Researcher: A phenylalanine, set just before a proline- and glycine-rich loop, stands out at this site on the bacteriophage minor capsid protein from Weissella bombi.

The target: MTDKPSIALFPIPGGRTTVQYFNGTKEMDFAWQLMVQEESPQDTAAIMWAIYGALTDENLVLDSTDDSFEFNYMTPNQPELEGEKNNMTVWSLSGTANLTI

The starting antibody Fv: VH: QVQLQQSRAELARPGASVKMSCKASGYISTNSYVQWVKQRPGQALEWIGYIFPEFGVAKNNQKFKDKATLTADKSSSTAYMQLSSLTSDDSAVYYCARIDFVGEYWGQGTTLTVSS VL: DIVLTQSPAILSVTPGDSVSLSCRASQSIDDNLHWYQQRSHESPRLLITYADIRESGIPSRFSGNGSGTDFTLNINSVETEDFGMYFCQQWYDLPLTFGGGTKLEIK

This is the structural model for those sequences.
Amino acid sequence: MTDKPSIALFPIPGGRTTVQYFNGTKEMDFAWQLMVQEESPQDTAAIMWAIYGALTDENLVLDSTDDSFEFNYMTPNQPELEGEKNNMTVWSLSGTANLTI
Amino acid sequence: QVQLQQSRAELARPGASVKMSCKASGYISTNSYVQWVKQRPGQALEWIGYIFPEFGVAKNNQKFKDKATLTADKSSSTAYMQLSSLTSDDSAVYYCARIDFVGEYWGQGTTLTVSS
Amino acid sequence: DIVLTQSPAILSVTPGDSVSLSCRASQSIDDNLHWYQQRSHESPRLLITYADIRESGIPSRFSGNGSGTDFTLNINSVETEDFGMYFCQQWYDLPLTFGGGTKLEIK
Repeated sequence: MTDKPSIALFPIPGGRTTVQYFNGTKEMDFAWQLMVQEESPQDTAAIMWAIYGALTDENLVLDSTDDSFEFNYMTPNQPELEGEKNNMTVWSLSGTANLTI
Repeated sequence: QVQLQQSRAELARPGASVKMSCKASGYISTNSYVQWVKQRPGQALEWIGYIFPEFGVAKNNQKFKDKATLTADKSSSTAYMQLSSLTSDDSAVYYCARIDFVGEYWGQGTTLTVSS
Repeated sequence: DIVLTQSPAILSVTPGDSVSLSCRASQSIDDNLHWYQQRSHESPRLLITYADIRESGIPSRFSGNGSGTDFTLNINSVETEDFGMYFCQQWYDLPLTFGGGTKLEIK
């Protein structure tokens, strides 16, 4: 059975507190990694660069489903090719999300 | 809740290879990945590496680059670690842990004994 | 590699005592230090992330503090289920590393 195109976001090591407020709230960078796989190398690259553009959009808004944080901004790195895995081309994109918690 | 079941204890001879498994059951987030940790008796835990099962991409501790190979079978929700060229220093308990945005879930451990 | 040094190695207490466990890093790791509990013959259990954020389901008697190189895990009014090993782990940089542990044992 051939794998299907997919995209997923993961929490990875490397976050930190960036601002500490007197009331005990914090702004934190949470490190993440996004991975995309597709059969076509050209399609995978195009998908990844479109995602990069969306993540760098200054109007990006992400809502907390449980009100545990407020999203401030996203700082993505440049996409990287991971290679071919399971007959798919895999790209990755890492970065940080700055959240107030 | 996700639960992790690791394969049974292993007894091996020096120079052999073993392949351990870490099977997930229950709800499994597609946004999760698996790490492997070594614990020798009376010693600190050592991080071996982690693998993103959906994508087959692994990050290994350089210390284990020639010792441990991380793989996964996403159809069975099982991560694997193969240890090669076994020595007595490889005798330890090996844990897998699955990490997602909600939490961190540990398997029960697999004991490896390498005896001459 | 970032070295984490835990002290004391063994801490003997009576239930109801309050204790503090130390973890020191060989370089600044900001607040990216996590605490684990491991009871005898069990797998590790994550208690605290980012020095002071208690994980879901962890009793409020556990708390953490610290930043940079010096970190502390506090257990207020130790209960009988709290005896066991405690490890710190840094998630600042690869390879991930653990401290040597502190054994919390009944006096």

H: and L: mark the heavy and light chains, numbered sequentially, and target residues have no prefix. How does the antibody sit?

Modeller: Its heavy chain surrounds that phenylalanine, F10, while its light chain follows the loop from I12 to T17. All structures and effects here are computed by a model, not measured. Each candidate is compared with the template, the best design so far.

Researcher: Do H:Y50→F in CDR-H2 and H:F101→W in CDR-H3 sacrifice binding strength?

Modeller: No, predicted strength improves, and both enter the template. H:F50 still rests against P13. H:W101 keeps L9, F10 and P11, reaches W32 and hydrogen-bonds to the L9 backbone, plausibly through the indole NH that phenylalanine lacks. H:K59 also gains a salt bridge to E82.

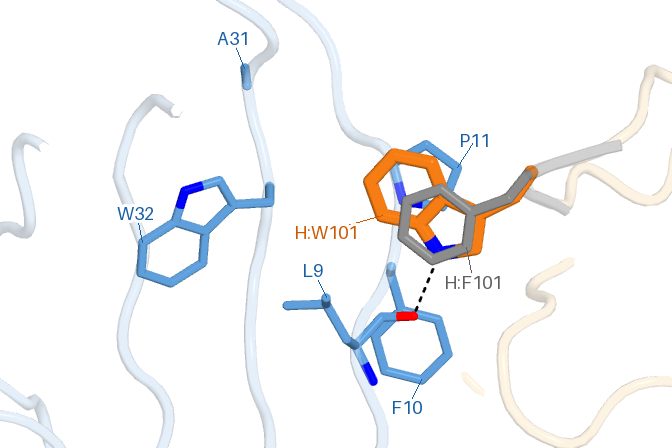
H:F101→W beside L9, F10, P11 and W32, with the old side chain gray, the new one orange and the target blue. These views use one predicted model apiece and draw its polar contacts as dashes; some don't hold up in repeat predictions, and the text doesn't count them.

Researcher: In which direction do H:F52→K and H:F55→Y, both in CDR-H2, push binding?

Modeller: Sharply downward in the prediction, with no reliable pose. Both phenylalanines touch F10 and M35, and H:F55 also meets I7, A8 and V90. A charge or hydroxyl may be costly on this greasy patch.

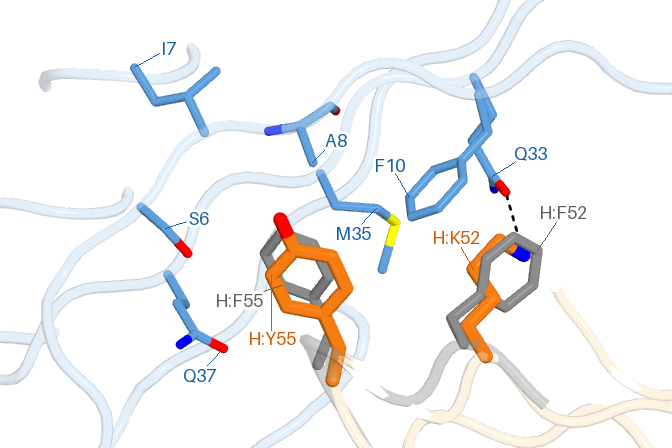
H:F52→K and H:F55→Y near A8, F10 and M35.

Researcher: Would H:F52→L, with H:D100→S in CDR-H3, strengthen the grip?

Modeller: No, the predicted grip is far weaker, and the placement becomes uncertain. H:D100 only grazes P11. Leucine stays hydrophobic but may lack the broad face needed against F10 and M35.

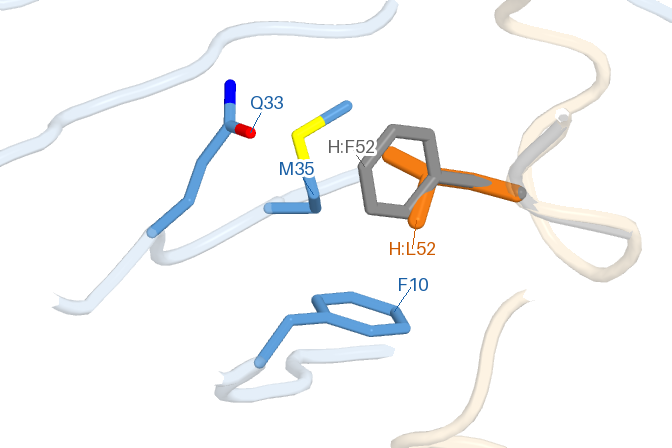
H:F52→L near F10, Q33 and M35.

Researcher: Do H:N31→D in CDR-H1 and H:W101→F cost strength?

Modeller: Yes, predicted strength falls. H:D31 keeps its hydrogen bond to the L9 backbone but shifts its packing from L9 to A8. H:F101 loses W32 and its own bond to L9, which supports a role for the indole.

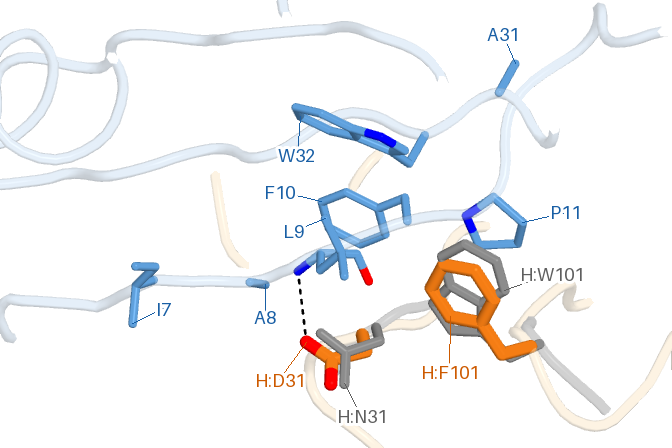
H:N31→D and H:W101→F near A8, L9, F10 and W32.

Researcher: Which way do H:F52→G and H:F55→L move binding?

Modeller: Steeply down, the model predicts, and it cannot settle on a pose. Removing both rings probably leaves F10 and M35 poorly covered.

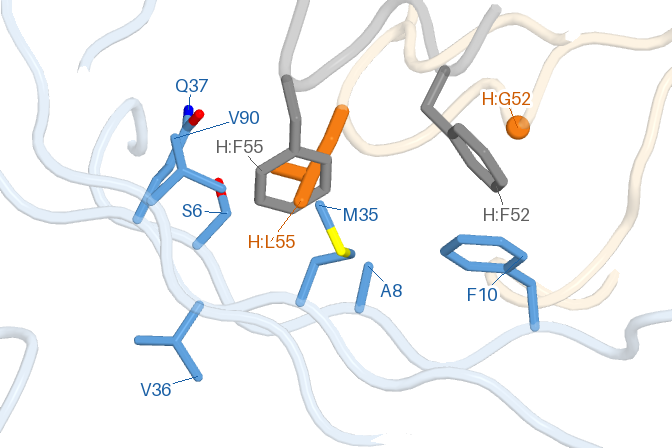
H:F52→G and H:F55→L near F10, M35 and V90.

Researcher: Would H:W101→M, with L:D52→Y in CDR-L2, tighten the hold?

Modeller: No, it is predicted to loosen greatly. Methionine touches F10, P11 and F30 but gives up L9 and W32. L:Y52 lies against K26, yet cannot form the aspartate's salt bridge. Both polar losses may contribute.

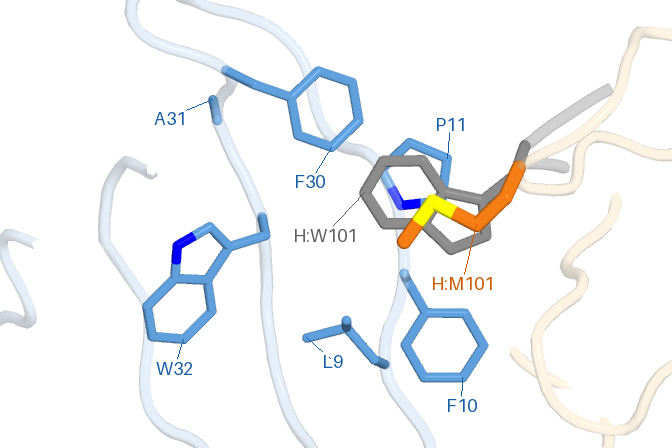
H:W101→M near L9, F10, P11, F30 and W32.

Researcher: Is strength sacrificed by H:V57→A in CDR-H2 and L:N32→D in CDR-L1?

Modeller: Yes, computed strength drops. Alanine hardly reaches M35, where valine met both M35 and E82. L:N32 hydrogen-bonded to the G14 and G15 backbone, while aspartate only brushes them, perhaps because it has no donor group.

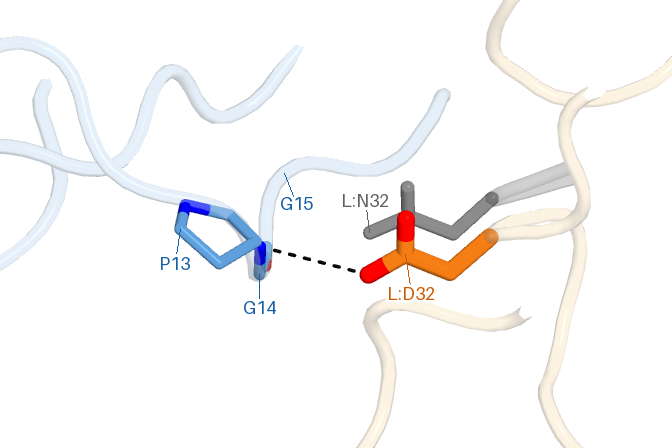
L:N32→D beside P13, G14 and G15.

Researcher: Where do H:S32→D in CDR-H1 and H:D100→Y send binding?

Modeller: Downward, by prediction. Before and after, these positions merely skim F10 and P11, so their own contacts don't explain it. The effect may be indirect, since L:N32 and L:Y50 lose their hydrogen bonds to G14.

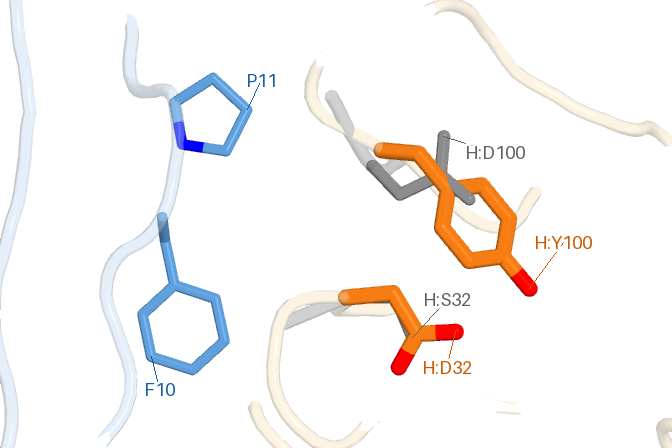
H:S32→D and H:D100→Y near F10 and P11.

Researcher: Would H:F52→L with L:D52→W strengthen the grip?

Modeller: No, the modelled grip is much weaker, with no dependable pose. The ring against F10 and the charge facing K26 go together. This leucine has now fared badly with different partners, which casts suspicion on it.

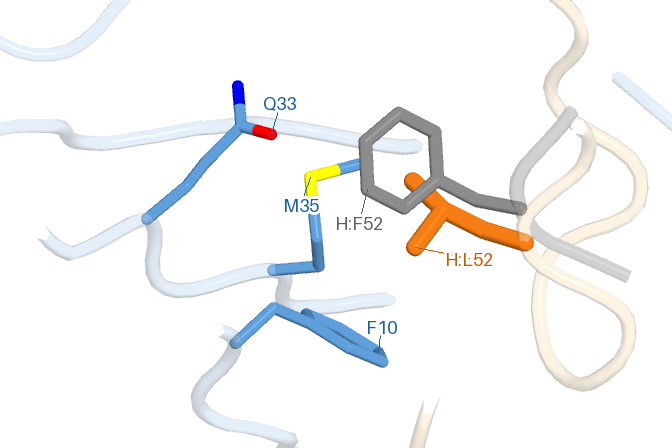
H:F52→L beside F10, Q33 and M35.

Researcher: Do H:F55→S and L:N32→D give up strength?

Modeller: Yes, a great deal is predicted lost, along with any clear pose. L:D32 appeared earlier in a milder decline, so I suspect serine, too small and polar to span A8, F10, M35 and V90.

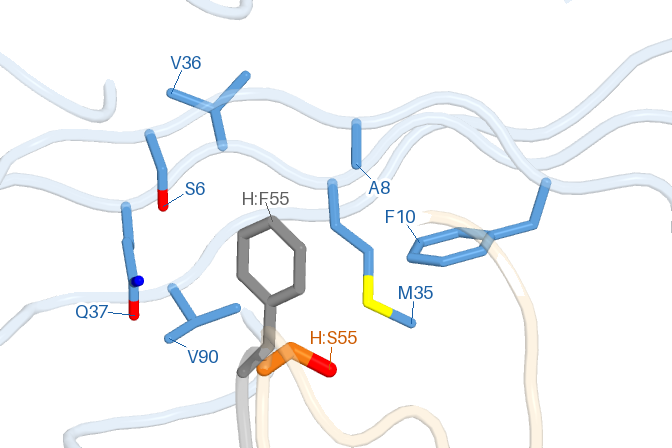
H:F55→S, laid onto the template's pose, near A8, F10, M35 and V90.

Researcher: In which direction do H:E54→D in CDR-H2 and L:Y92→V in CDR-L3 push binding?

Modeller: Upward in the prediction, so both join the template. H:D54 keeps the backbone hydrogen bond with Q37 and now touches P5, as does H:F55, though H:K59 lets go of E82. L:V92, like the tyrosine, scarcely meets G14. The shorter acid may seat its loop better, but neither mutation is isolated.

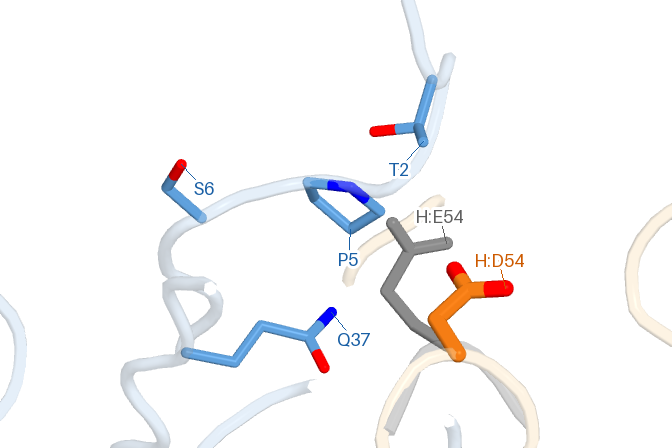
H:E54→D near P5, S6 and Q37.

Researcher: Would H:Y33→W in CDR-H1 and L:Y50→E in CDR-L2 improve the hold?

Modeller: No, the predicted hold is far weaker. H:W33 retains F10 and the bond to the P11 backbone but no longer nestles against P11. L:E50 keeps only G15, losing R16, M28 and the G14 bond, and the L:D52 bridge to K26 breaks. Glutamate seems a poor substitute for a ring here.

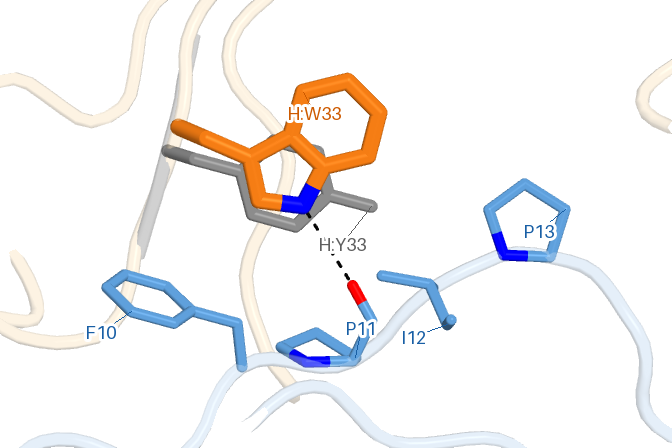
H:Y33→W beside F10, P11, I12 and P13.

Researcher: Do H:Y33→F and L:L96→W in CDR-L3 sacrifice strength?

Modeller: Yes, predicted strength plunges and the pose is unresolved. Phenylalanine lacks the hydroxyl that probably bonds to the P11 backbone, and tryptophan may crowd P13, where leucine fitted.

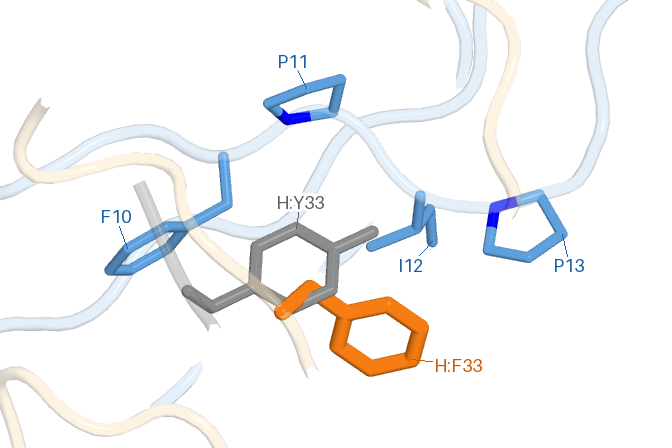
H:Y33→F next to F10, P11, I12 and P13.

Researcher: Which way do H:V102→E in CDR-H3 and L:N32→Y take binding?

Modeller: Upward, the model predicts, and both enter the template. Asparagine offered a hydrogen bond to G15, whereas L:Y32 lies along G14, G15, R16 and M28 and bonds to the R16 and D29 backbone. A ring suits glycines, which leave the main chain exposed. Neither residue at H:102 makes lasting contact, so tyrosine is the likelier cause.

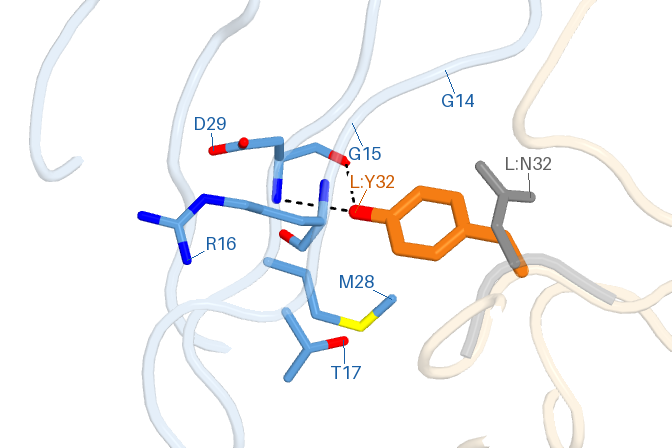
L:N32→Y among G14, G15, R16, M28 and D29.

Researcher: Would H:D54→Y and H:F55→L strengthen the grip?

Modeller: No, the computed grip weakens greatly, with no trustworthy pose. Tyrosine adds bulk beside P5 and Q37, and leucine probably cannot fill the phenylalanine's broad seat.

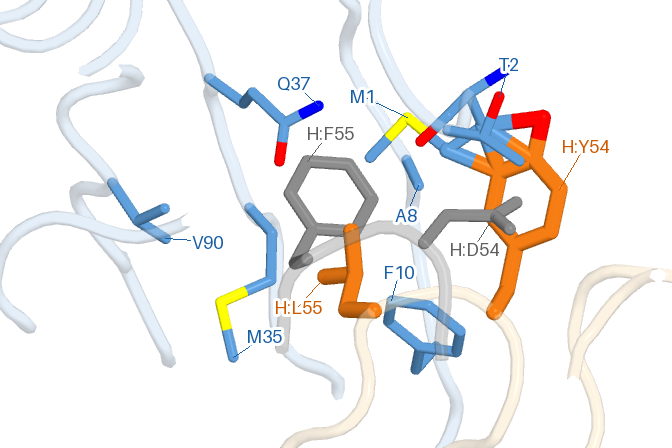
H:D54→Y and H:F55→L near A8, F10, M35 and Q37.

Researcher: Do H:S32→Y and L:Y32→D cost strength?

Modeller: Yes, the predicted loss is large. H:Y32 hardly touches F10, just like the serine. L:D32 manages a bond to the G14 backbone but surrenders the ring's packing and its bonds to R16 and D29, probably the greater harm.

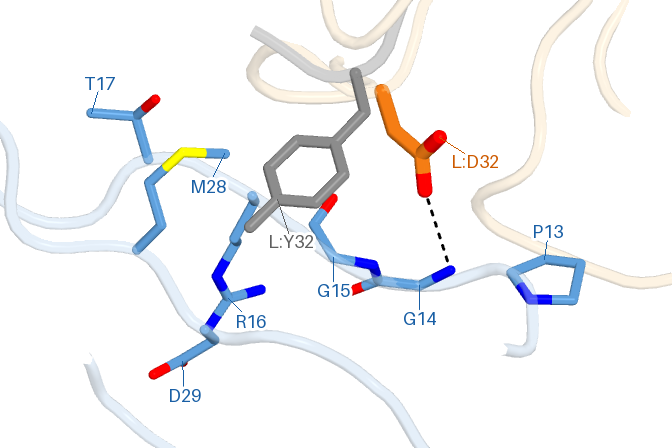
L:Y32→D near G14, G15, R16, M28 and D29.

Researcher: Where do H:F55→L and L:Y32→W push binding?

Modeller: Far downward in the prediction, with no convincing pose. Tryptophan may not reproduce the tyrosine's backbone bonds, but every candidate with H:L55 has lost its pose, so tryptophan cannot be judged separately.

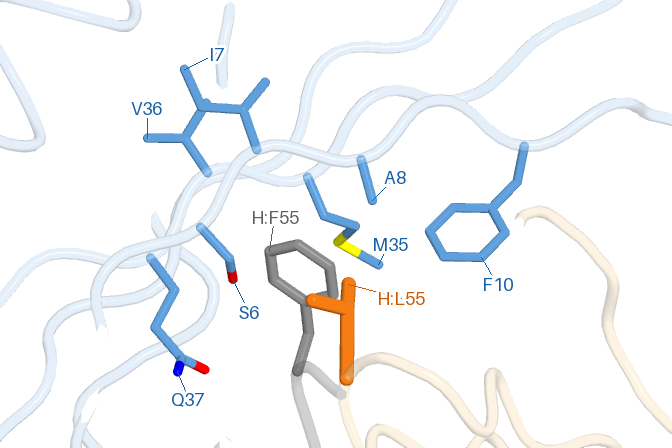
H:F55→L near I7, A8, F10, M35 and Q37.

Researcher: Which design is best overall?

Modeller: The template carrying H:Y50→F, H:E54→D, H:F101→W, H:V102→E, L:N32→Y and L:Y92→V. It is predicted to bind far better than the start, and its modelled interface is confident.

Its sequences: VH: QVQLQQSRAELARPGASVKMSCKASGYISTNSYVQWVKQRPGQALEWIGFIFPDFGVAKNNQKFKDKATLTADKSSSTAYMQLSSLTSDDSAVYYCARIDWEGEYWGQGTTLTVSS VL: DIVLTQSPAILSVTPGDSVSLSCRASQSIDDYLHWYQQRSHESPRLLITYADIRESGIPSRFSGNGSGTDFTLNINSVETEDFGMYFCQQWVDLPLTFGGGTKLEIK

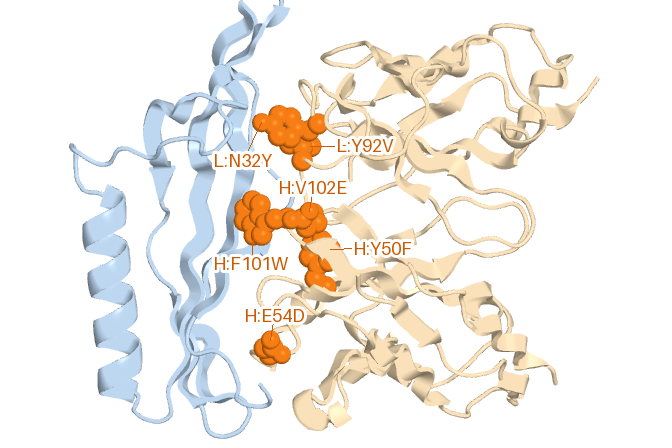
The whole final complex, with the target pale blue, the binder pale orange and the mutated side chains as orange spheres.

Researcher: What does this target want from a binder?

Modeller: The predictions favor phenylalanines at H:52 and H:55 over F10 and M35, with H:V57 alongside and a short acid at H:54. They favor rings that also hydrogen-bond to exposed backbone: H:W101 at L9, H:Y33 at P11 and L:Y32 at R16 and D29. The best design also keeps H:F50, L:W91 and L:L96 around P13, L:Y50 against M28 and L:D52 paired with K26.

They argue against smaller or more polar residues at H:52 and H:55, acids at L:32 and L:50, and giving up those backbone bonds. Mutations always came in pairs, so each single-position preference remains an inference.